# Tuning a nanobody against a DUF4280 domain protein from Paenibacillus

The target is a DUF4280 domain-containing protein from Paenibacillus; DUF marks a domain of unknown function. The binder is a nanobody, a single antibody domain that reaches its target mainly through three loops, CDR1 to CDR3. Numbering simply counts along each chain shown, so it won't match antibody numbering schemes.

Target sequence: MSGGGNESATIIAGQGASESYVVAGAIISCNWGTKRMRLKTPLSHGVYIQKQAQLNIGDYMLGTNIMPFERCMSQSNPAVVAAGGIAPCTPIIALPWTNGKTETKVGGLPALLNCSKNSCLYCGTISIEDDGQGV

Starting nanobody: QVQLVESGGGLVQPGGSLRLSCAASGSTFRFYYMGWYRQAPGEQRESVASMNYHGGTNYADSVKGRFTISRDNAKNTVALQMNSLKPEDTAVYYCHAEDSGVDPSDNYWGQGTQVTVSS

Predicted structure:
């Protein structure tokens, strides 16, 4: 594997075309949200793919990496119930992304993959719809 | 630009059914947050039903169990099946679309279609 903790890194795609590394600018969604959002990293881990900061499974902090999906429609969200079915998105994301690339470390944690998932405590599934490498 | 055209409104007796349809024109319909709103004379426009781009739905309490929102991406349409209609459902019904893309999005409204429920 190439790539590492330096400012210039090469991408090594997984076997076949079904697996890819995720960079800042990737598009994510919540299945109960009303708007898709881009993943962010204000501070790079020092690993880049074509000058785009590579992400890891630790990039899940609300307001830092993951922005609210505008509005929420989840009936598991008390604000949604109180407002009659839709309310501002205020996600609670307590755990790292799953399905990272354990053999590839970015900033000391497994690299984030297009197949990685996260969840909101209000029963939302957060998916990566675009790995950001084509931006 | 997205243009929305509603159809299927009319006069119906209490307990009857109507199916409203909204045809969307423009680019990709797939990523739109779609909804139906209604407005009775002298009242504010209210949300009736909506569907996000993943198929998640929301209904006003007054219509739950009676109305069903659906979409057909192949035909670029969204529909509202209205069953067990009541006089209080009388209103102009509007189709609404909002682009759920990552950039700031525009809101689009149809011209409205009248639904009248009376005996």
């Amino acid at each position: 594997m190439s790539g590492g903790g330096n400012e210039s890194a090469t991408i090594i795609a997984g076997q076949g075309a079904s697996e890819s590394y995720v960079v800042a600018g990737a598009i994510i969604s919540c299945n109960w949200g009303t708007k898709r959002m881009r993943l962010k990293t204000p501070l790079s881990h020092g690993v880049y793919i074509q000058k785009q900061a590579q992400l890891n499974i630790g990039d899940y902090m609300l307001g830092t990496n993951i922005m609210p999906f505008e509005r929420c429609m989840s009936q598991s969200n008390p604000a949604v119930v109180a407002a009659g079915g839709i309310a501002p998105c205020t996600p609670i994301i307590a755990l790292p992304w799953t399905n990272g690339k354990t053999e590839t470390k970015v900033g000391g944690l497994p690299a984030l993959l297009n197949c990685s998932k996260n969840s909101c405590l209000y029963c939302g599934t957060i998916s990566i719809e675009d790995d950001g490498q084509g931006v | 630009q997205v243009q929305l055209v509603e159809s299927g409104g009319g006069l119906v007796q209490p307990g009857g059914s109507l199916r409203l349809s909204c045809a969307a024109s423009g680019s990709t319909f797939r990523f739109y947050y779609m909804g139906w709103y209604r407005q009775a004379p002298g009242e504010q426009r209210e949300s009736v039903a909506s569907m996000n781009y993943h198929g998640g739905t929301n209904y006003a309490d007054s219509v739950k169990g009676r109305f069903t929102i659906s979409r057909d991406n192949a035909k670029n349409t969204v529909a509202l099946q209205m069953n067990s209609l009541k006089p209080e459902d009388t209103a102009v019904y509007y189709c609404h679309a909002e682009d759920s893309g990552v950039d700031p999005s525009d809101n689009y409204w149809g011209q409205g279609t009248q639904v009248t429920v009376s005996s």

The site on the target combines strand residues (Ile27, Ser29, Cys30, Arg38, Glu129) with loop residues (Asn31 to Arg36, Glu70, Arg71, Met73, Gly84 to Ile86). It is rich in positive charge, from Lys35, Arg36, Arg38 and Arg71, but it also has greasy patches around Trp32, Met73 and Ile27.

Everything here, poses and binding effects alike, is computed from modelled structures, and nothing has been measured. Each step makes two swaps in the parent, meaning the best design so far, so the two effects are hard to separate.

## Step 1: positions 53 and 99

The swaps are serine in place of Tyr53 (CDR2) and threonine in place of Asp99 (CDR3). In the parent, Tyr53 lies against the target's Ser29, Thr34, Lys35 and Arg36, while Asp99 only grazes Lys35.

Together they are predicted to weaken binding strongly, so the parent is kept. The model finds no dependable placement for either new residue. A likely factor is that serine has none of tyrosine's broad aromatic surface, though the loss of Asp99's negative charge may contribute.

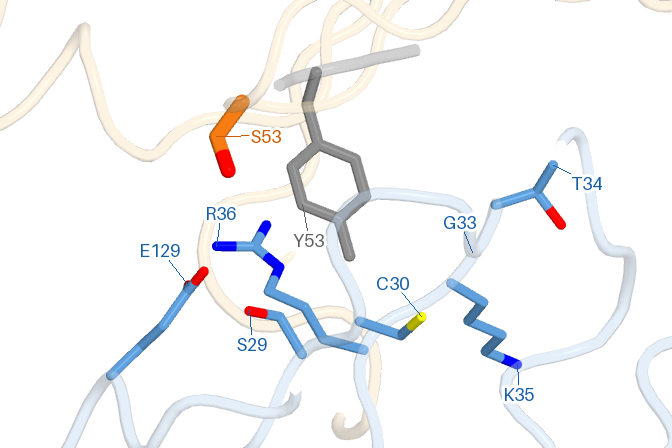
Serine in place of Tyr53, with the old side chain in gray, the new one in orange and target residues including Ser29, Thr34, Lys35 and Arg36 in blue. The close-ups each come from a single predicted structure, whose polar contacts are dashed; a bond that most other predictions lack is treated as absent in the text.

## Step 2: positions 58 and 101

Here glutamate takes the place of Asn58 (CDR2) and methionine the place of Gly101 (CDR3). Asn58 rests on the target's Gly85. Gly101 has no side chain to offer, but its backbone hydrogen-bonds to Lys35.

The pair is predicted to weaken binding by a large margin, and the parent stands. Neither new residue can be placed with confidence. Methionine brings bulk to a spot that had none, which may disturb the loop, but the glutamate could equally be at fault.

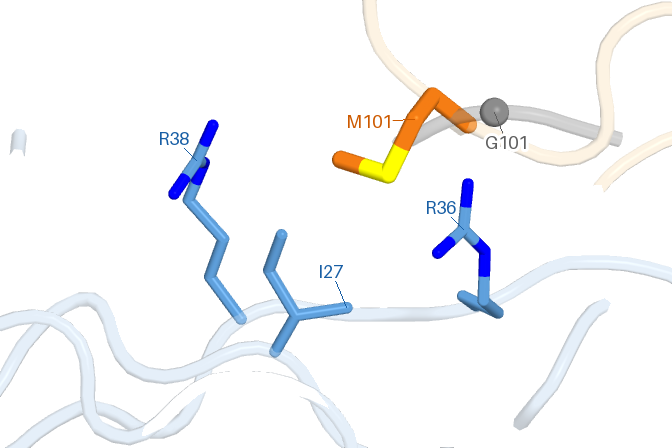
Methionine in place of Gly101, shown with target residues Ile27, Arg36 and Arg38.

## Step 3: positions 52 and 53

Both swaps fall in CDR2: proline in place of Asn52 and glutamine in place of Tyr53. The side chain of Asn52 hydrogen-bonds to the backbone of the target's Asn31 and Gly33, and it also touches Met73. Tyr53 covers Ser29, Thr34, Lys35 and Arg36.

Binding is predicted to weaken plainly, and the parent does not change. The model gives no reliable contacts for the new pair. Proline's side chain cannot form the hydrogen bonds that asparagine made, and glutamine is polar but not aromatic; either loss could matter.

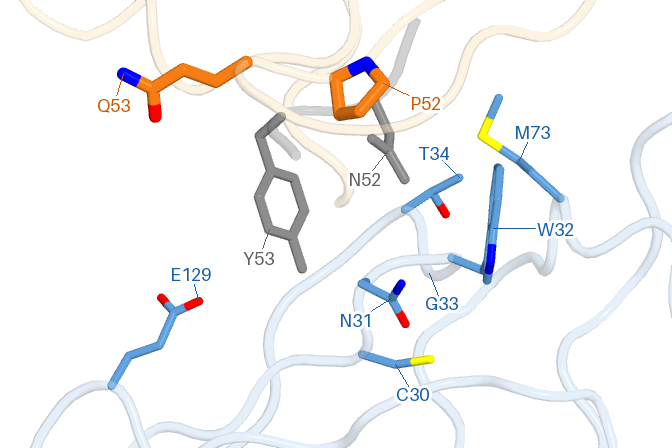
Glutamine in place of Tyr53 and proline in place of Asn52, laid onto the earlier design's pose, with target residues including Asn31, Gly33, Thr34 and Met73.

## Step 4: positions 100 and 103

Two CDR3 residues change: methionine replaces Ser100 and asparagine replaces Asp103. Ser100 shares a backbone-to-backbone hydrogen bond with the target's Arg36, and the backbone of Asp103 hydrogen-bonds to Lys35.

The result is predicted to weaken binding strongly, leaving the parent in place. No trustworthy pose emerges for either residue. One plausible cause is that asparagine removes a negative charge from a loop that meets a positively charged surface.

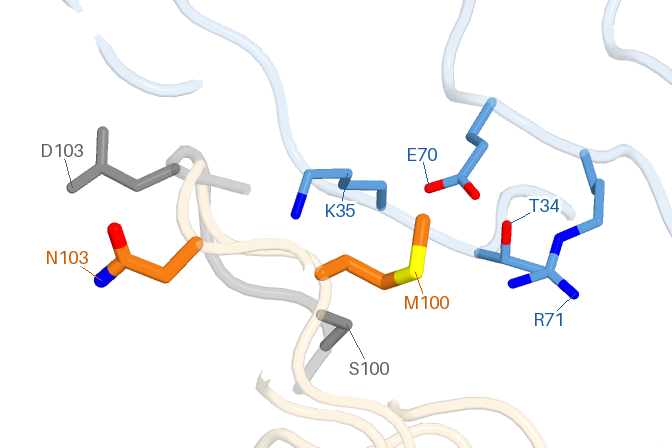
Methionine in place of Ser100 and asparagine in place of Asp103, laid onto the earlier design's pose, with target residues Thr34, Lys35, Glu70 and Arg71.

## Step 5: positions 102 and 104

The swaps are phenylalanine in place of Val102 and methionine in place of Pro104, both in CDR3. Val102 nestles against the target's Ile27, Arg36, Met37 and Arg38. Pro104 sits at the edge, with only slight contact to Lys35.

This pair is predicted to leave binding about where it was, and the parent is retained. Phe102 meets the same four target residues as valine did, and Met104 stays marginal. The backbone hydrogen bond between Ser100 and Arg36 disappears from the model. Since both swaps keep a nonpolar side chain, a small net effect is reasonable.

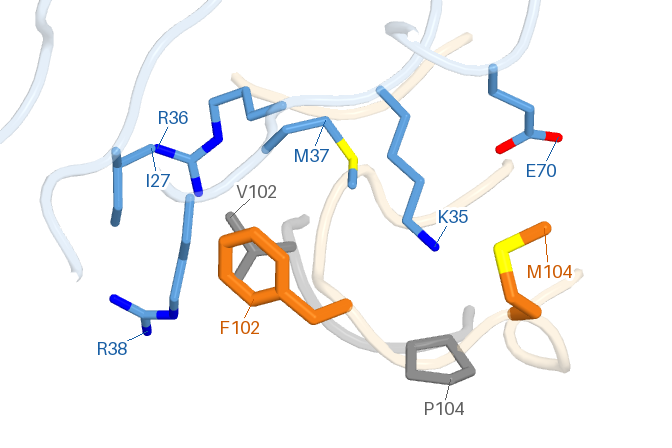
Phenylalanine in place of Val102 and methionine in place of Pro104, shown with target residues including Ile27, Arg36, Met37 and Arg38.

## Step 6: positions 50 and 59

In CDR2, tyrosine replaces Ser50 and arginine replaces Tyr59. Both old residues are peripheral: Ser50 has a faint contact with the target's Met73, and Tyr59 has one with Gly84.

Even so, the swaps are predicted to weaken binding severely, and the parent remains. Neither side chain settles into a dependable position. The old contacts are too slight to explain such a drop. The extra size at position 50 or the new positive charge at 59 may upset the loop.

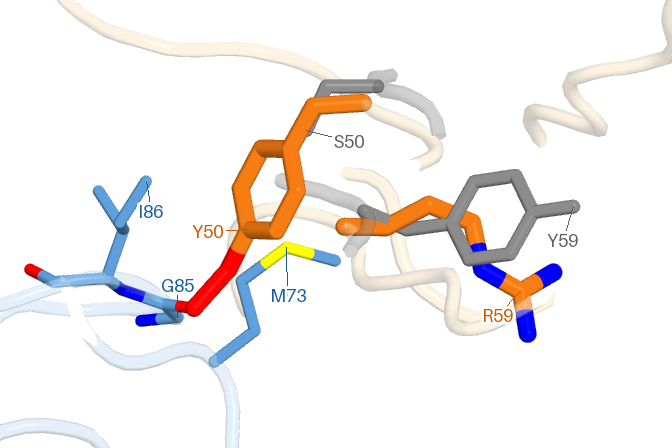
Tyrosine in place of Ser50 and arginine in place of Tyr59, shown with target residues Met73, Gly85 and Ile86.

## Step 7: positions 99 and 102

Tryptophan goes in place of Asp99 and isoleucine in place of Val102. In the parent, Asp99 lightly meets the target's Lys35, and Val102 is buried against Ile27, Arg36, Met37 and Arg38.

The combination is predicted to weaken binding strongly, so the parent carries on. The model has no firm pose for either residue. Isoleucine closely resembles valine, so suspicion leans towards position 99, where a large neutral ring replaces a small negative charge. That remains a guess, because the swaps were not separated.

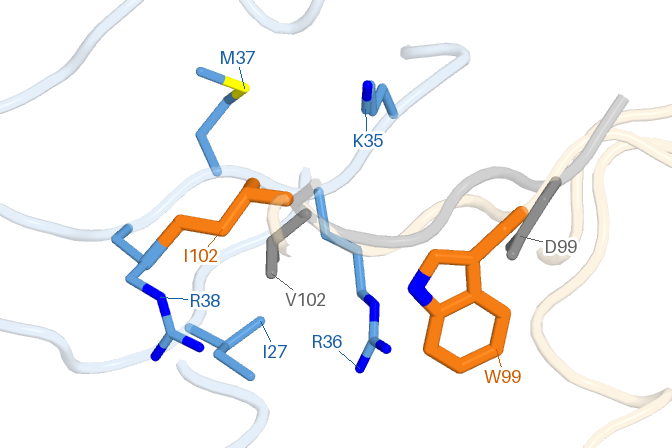
Isoleucine in place of Val102 and tryptophan in place of Asp99, shown with target residues including Ile27, Lys35, Arg36 and Arg38.

## Step 8: positions 58 and 102

This step puts aspartate in place of Asn58 and tyrosine in place of Val102. Asn58 touches the target's Gly85; Val102 fills its usual place by Ile27, Arg36, Met37 and Arg38.

Predicted binding falls sharply, and the parent is unchanged. Once more, the new contacts cannot be read with confidence. Aspartate puts a charge beside a mostly uncharged patch, and tyrosine adds a polar hydroxyl to a nonpolar position. The model doesn't show which matters more.

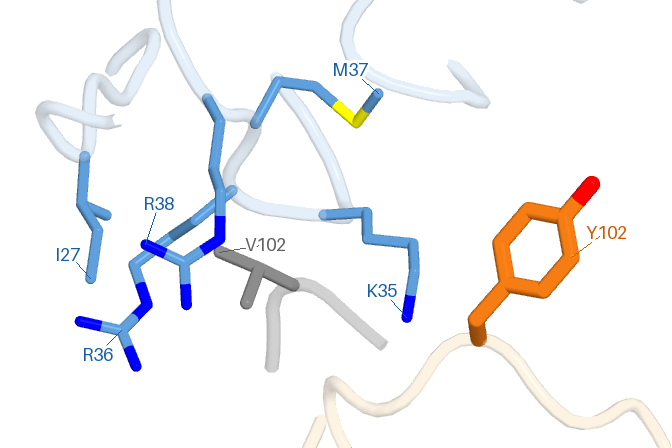
Tyrosine in place of Val102, laid onto the earlier design's pose, with target residues including Ile27, Arg36, Met37 and Arg38.

## Step 9: positions 54 and 56

Valine replaces His54 and tryptophan replaces Gly56, both in CDR2. His54 hydrogen-bonds to the target's Ser29 and rests on Asn31. Gly56 just reaches Trp32 and Met73.

The swaps are predicted to weaken binding by a wide margin, and the parent holds. The model cannot place either residue reliably. Tryptophan is the largest side chain there is and glycine the smallest, so crowding is a fair suspicion, although valine also gives up histidine's ability to hydrogen-bond.

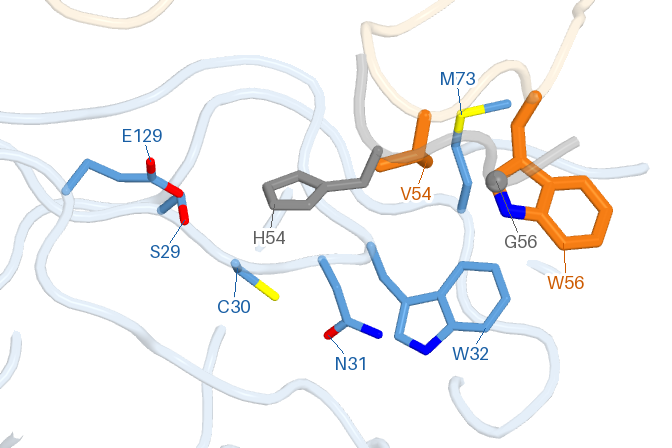
Valine in place of His54 and tryptophan in place of Gly56, shown with target residues including Ser29, Asn31, Trp32 and Met73.

## Step 10: positions 53 and 100

Phenylalanine takes the place of Tyr53, and aspartate the place of Ser100. Tyr53 covers the target's Ser29, Thr34, Lys35 and Arg36, while Ser100 has its backbone-to-backbone hydrogen bond with Arg36.

This pair is predicted to strengthen binding strongly, and it becomes the new parent. Phe53 keeps Ser29, Lys35 and Arg36 but lets go of Thr34. Asp100 retains the backbone bond and adds a salt bridge to Arg36. Tyr33 gains contact with Arg71 and Ile86, while Gly101 loses its bond to Lys35 and Val102 loses Met37 and Arg38. The new pairing of opposite charges is the likeliest source of the gain, though phenylalanine's share is unknown.

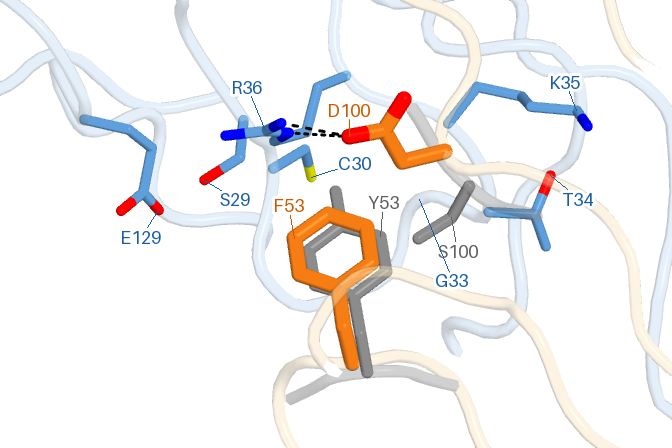
Phenylalanine in place of Tyr53 and aspartate in place of Ser100, shown with target residues including Ser29, Thr34, Lys35 and Arg36.

## Step 11: positions 54 and 100

Leucine replaces His54 and arginine replaces the newly installed Asp100. His54 hydrogen-bonds to the target's Ser29 and lies against Ser29 and Asn31. Asp100 holds Arg36 through both its backbone bond and its salt bridge.

Binding is predicted to weaken strongly, and the step 10 design remains the parent. No reliable pose appears for the new residues. Arginine at 100 would set positive against positive at Arg36, a likely penalty, but leucine's contribution cannot be ruled out.

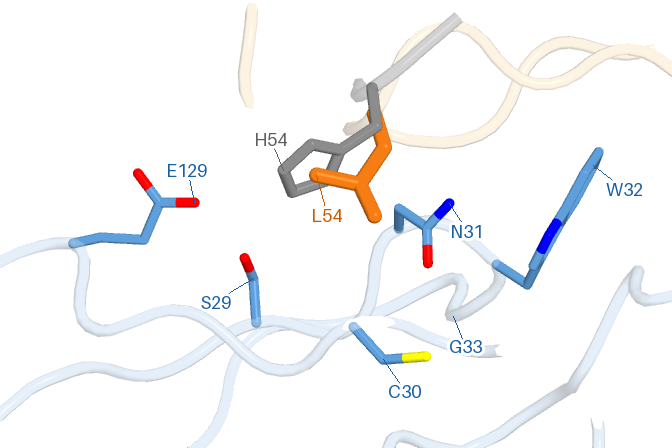
Leucine in place of His54, laid onto the earlier design's pose, with target residues including Ser29, Asn31, Trp32 and Gly33.

## Step 12: positions 56 and 58

Threonine goes in place of Gly56 and valine in place of Asn58. Gly56 makes only fleeting contact with the target's Trp32 and Met73, and Asn58 sits on Gly85.

The two are predicted to strengthen binding plainly, and this design becomes the parent. Thr56 now lies firmly against Trp32 and Met73, and Val58 reaches Met73 as well as Gly85. His54 loses its hydrogen bond to Ser29. The added nonpolar surface around Met73 probably outweighs that loss.

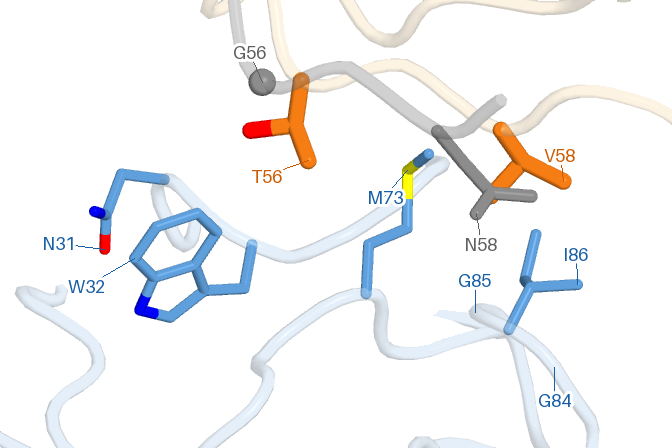
Valine in place of Asn58 and threonine in place of Gly56, shown with target residues including Trp32, Met73 and Gly85.

## Step 13: positions 98 and 99

In CDR3, lysine replaces Glu98 and asparagine replaces Asp99. Glu98 forms a salt bridge with the target's Arg71, despite sitting near the like-charged Glu70. Asp99 has a weak contact with Lys35.

The swaps are predicted to weaken binding heavily, and the parent is kept. Lys98 does find a partner, a salt bridge with Glu70, but Asn99 makes no lasting contact. One salt bridge for another looks like an even trade, so the contacts alone don't account for the size of the drop. Losing two negative charges near Lys35 and Arg71 may be part of it.

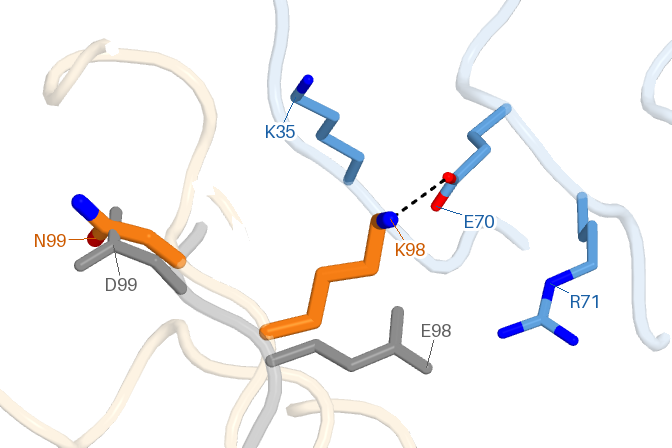
Lysine in place of Glu98 and asparagine in place of Asp99, shown with target residues Lys35, Glu70 and Arg71.

## Step 14: positions 31 and 100

Tyrosine replaces Phe31 (CDR1) and glycine replaces Asp100. Phe31 lies on the target's Arg36, the same residue that Asp100 holds by backbone bond and salt bridge.

Predicted binding weakens greatly, and the parent stays. Tyr31 still covers Arg36, and Gly100 keeps the backbone bond but not the salt bridge. Other contacts appear: Gly101's backbone and Ser105 each hydrogen-bond to Lys35, and Val102 regains Met37. These evidently don't compensate. The missing charge at position 100 is the clearest loss, though Tyr31 changed at the same time.

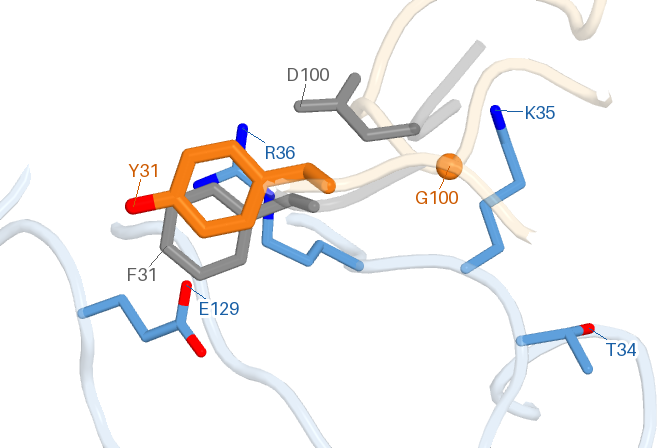
Glycine in place of Asp100 and tyrosine in place of Phe31, shown with target residues Thr34, Lys35, Arg36 and Glu129.

## Step 15: positions 54 and 56

Serine takes the place of His54 and lysine the place of Thr56. By now His54 only rests on the target's Asn31, and Thr56 lies against Trp32 and Met73.

The pair is predicted to strengthen binding plainly, making this the new parent. The side chain of Ser54 hydrogen-bonds to the backbone of Asn31 while still touching that residue, and Lys56 keeps both Trp32 and Met73. The added hydrogen bond is a reasonable explanation, but lysine's share is unresolved.

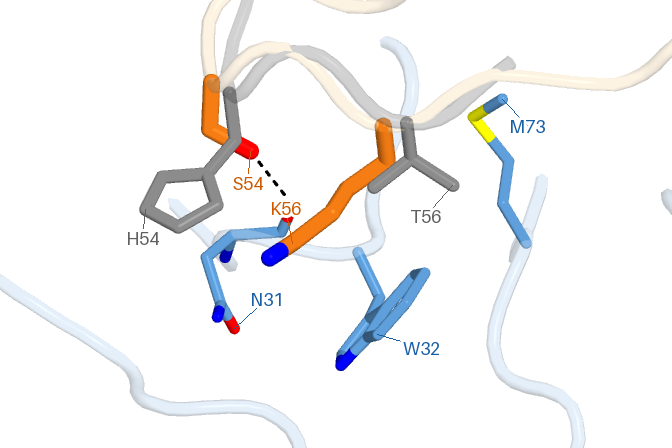
Lysine in place of Thr56 and serine in place of His54, shown with target residues Asn31, Trp32 and Met73.

## The final design and what this target wants

The step 15 design is the overall best, and it is predicted to bind far more strongly than the starting nanobody. It differs at five positions: Phe53, Ser54, Lys56, Val58 and Asp100.

Final nanobody: QVQLVESGGGLVQPGGSLRLSCAASGSTFRFYYMGWYRQAPGEQRESVASMNFSGKTVYADSVKGRFTISRDNAKNTVALQMNSLKPEDTAVYYCHAEDDGVDPSDNYWGQGTQVTVSS

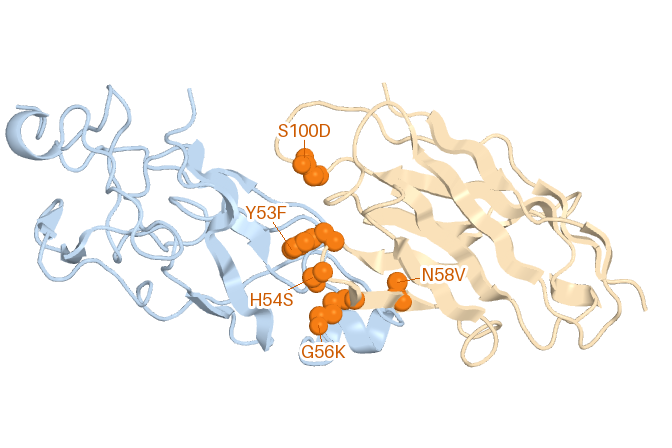
The whole final complex, with the target in pale blue, the binder in pale orange and the side chains that differ from the start as orange spheres.

The predictions favor a CDR3 rich in acids against the target's positive patch. In the final model Asp100 pairs with Arg36, Glu98 with Arg71, Asp99 with Lys35 and Asp103 with Arg38. Every swap that removes one of these acids sits in a pair predicted to weaken binding. Position 100 has the fullest evidence: aspartate arrives with a large predicted gain, while arginine and glycine each accompany a large loss.

CDR2 does a different job. Position 53 favors an aromatic ring, since serine and glutamine both appear in weaker designs. Asn52 is worth keeping for its side-chain hydrogen bonds to the backbone of Asn31 and Gly33. At 54, a small polar serine suits Asn31, whereas valine and leucine both occur in losing pairs. Position 56 accepts threonine or lysine against Trp32 and Met73, but perhaps not tryptophan. Position 58 favors nonpolar valine near Met73 and Gly85; both acids tried there come with losses.

Val102 fills a nonpolar spot by Ile27. Phenylalanine seems tolerated there, while the isoleucine and tyrosine results are clouded by their partners. In CDR1, Phe31 covers Arg36 and Tyr33 spans Thr34, Arg71, Met73 and Ile86; Tyr33 was never varied, so its importance is inferred from contacts alone.

What to avoid, on these predictions, is positive charge at 100, loss of acids in CDR3, and bulk at Gly101 or Ser50. Because every step changes two residues, single swaps would be the best way to test each of these lessons.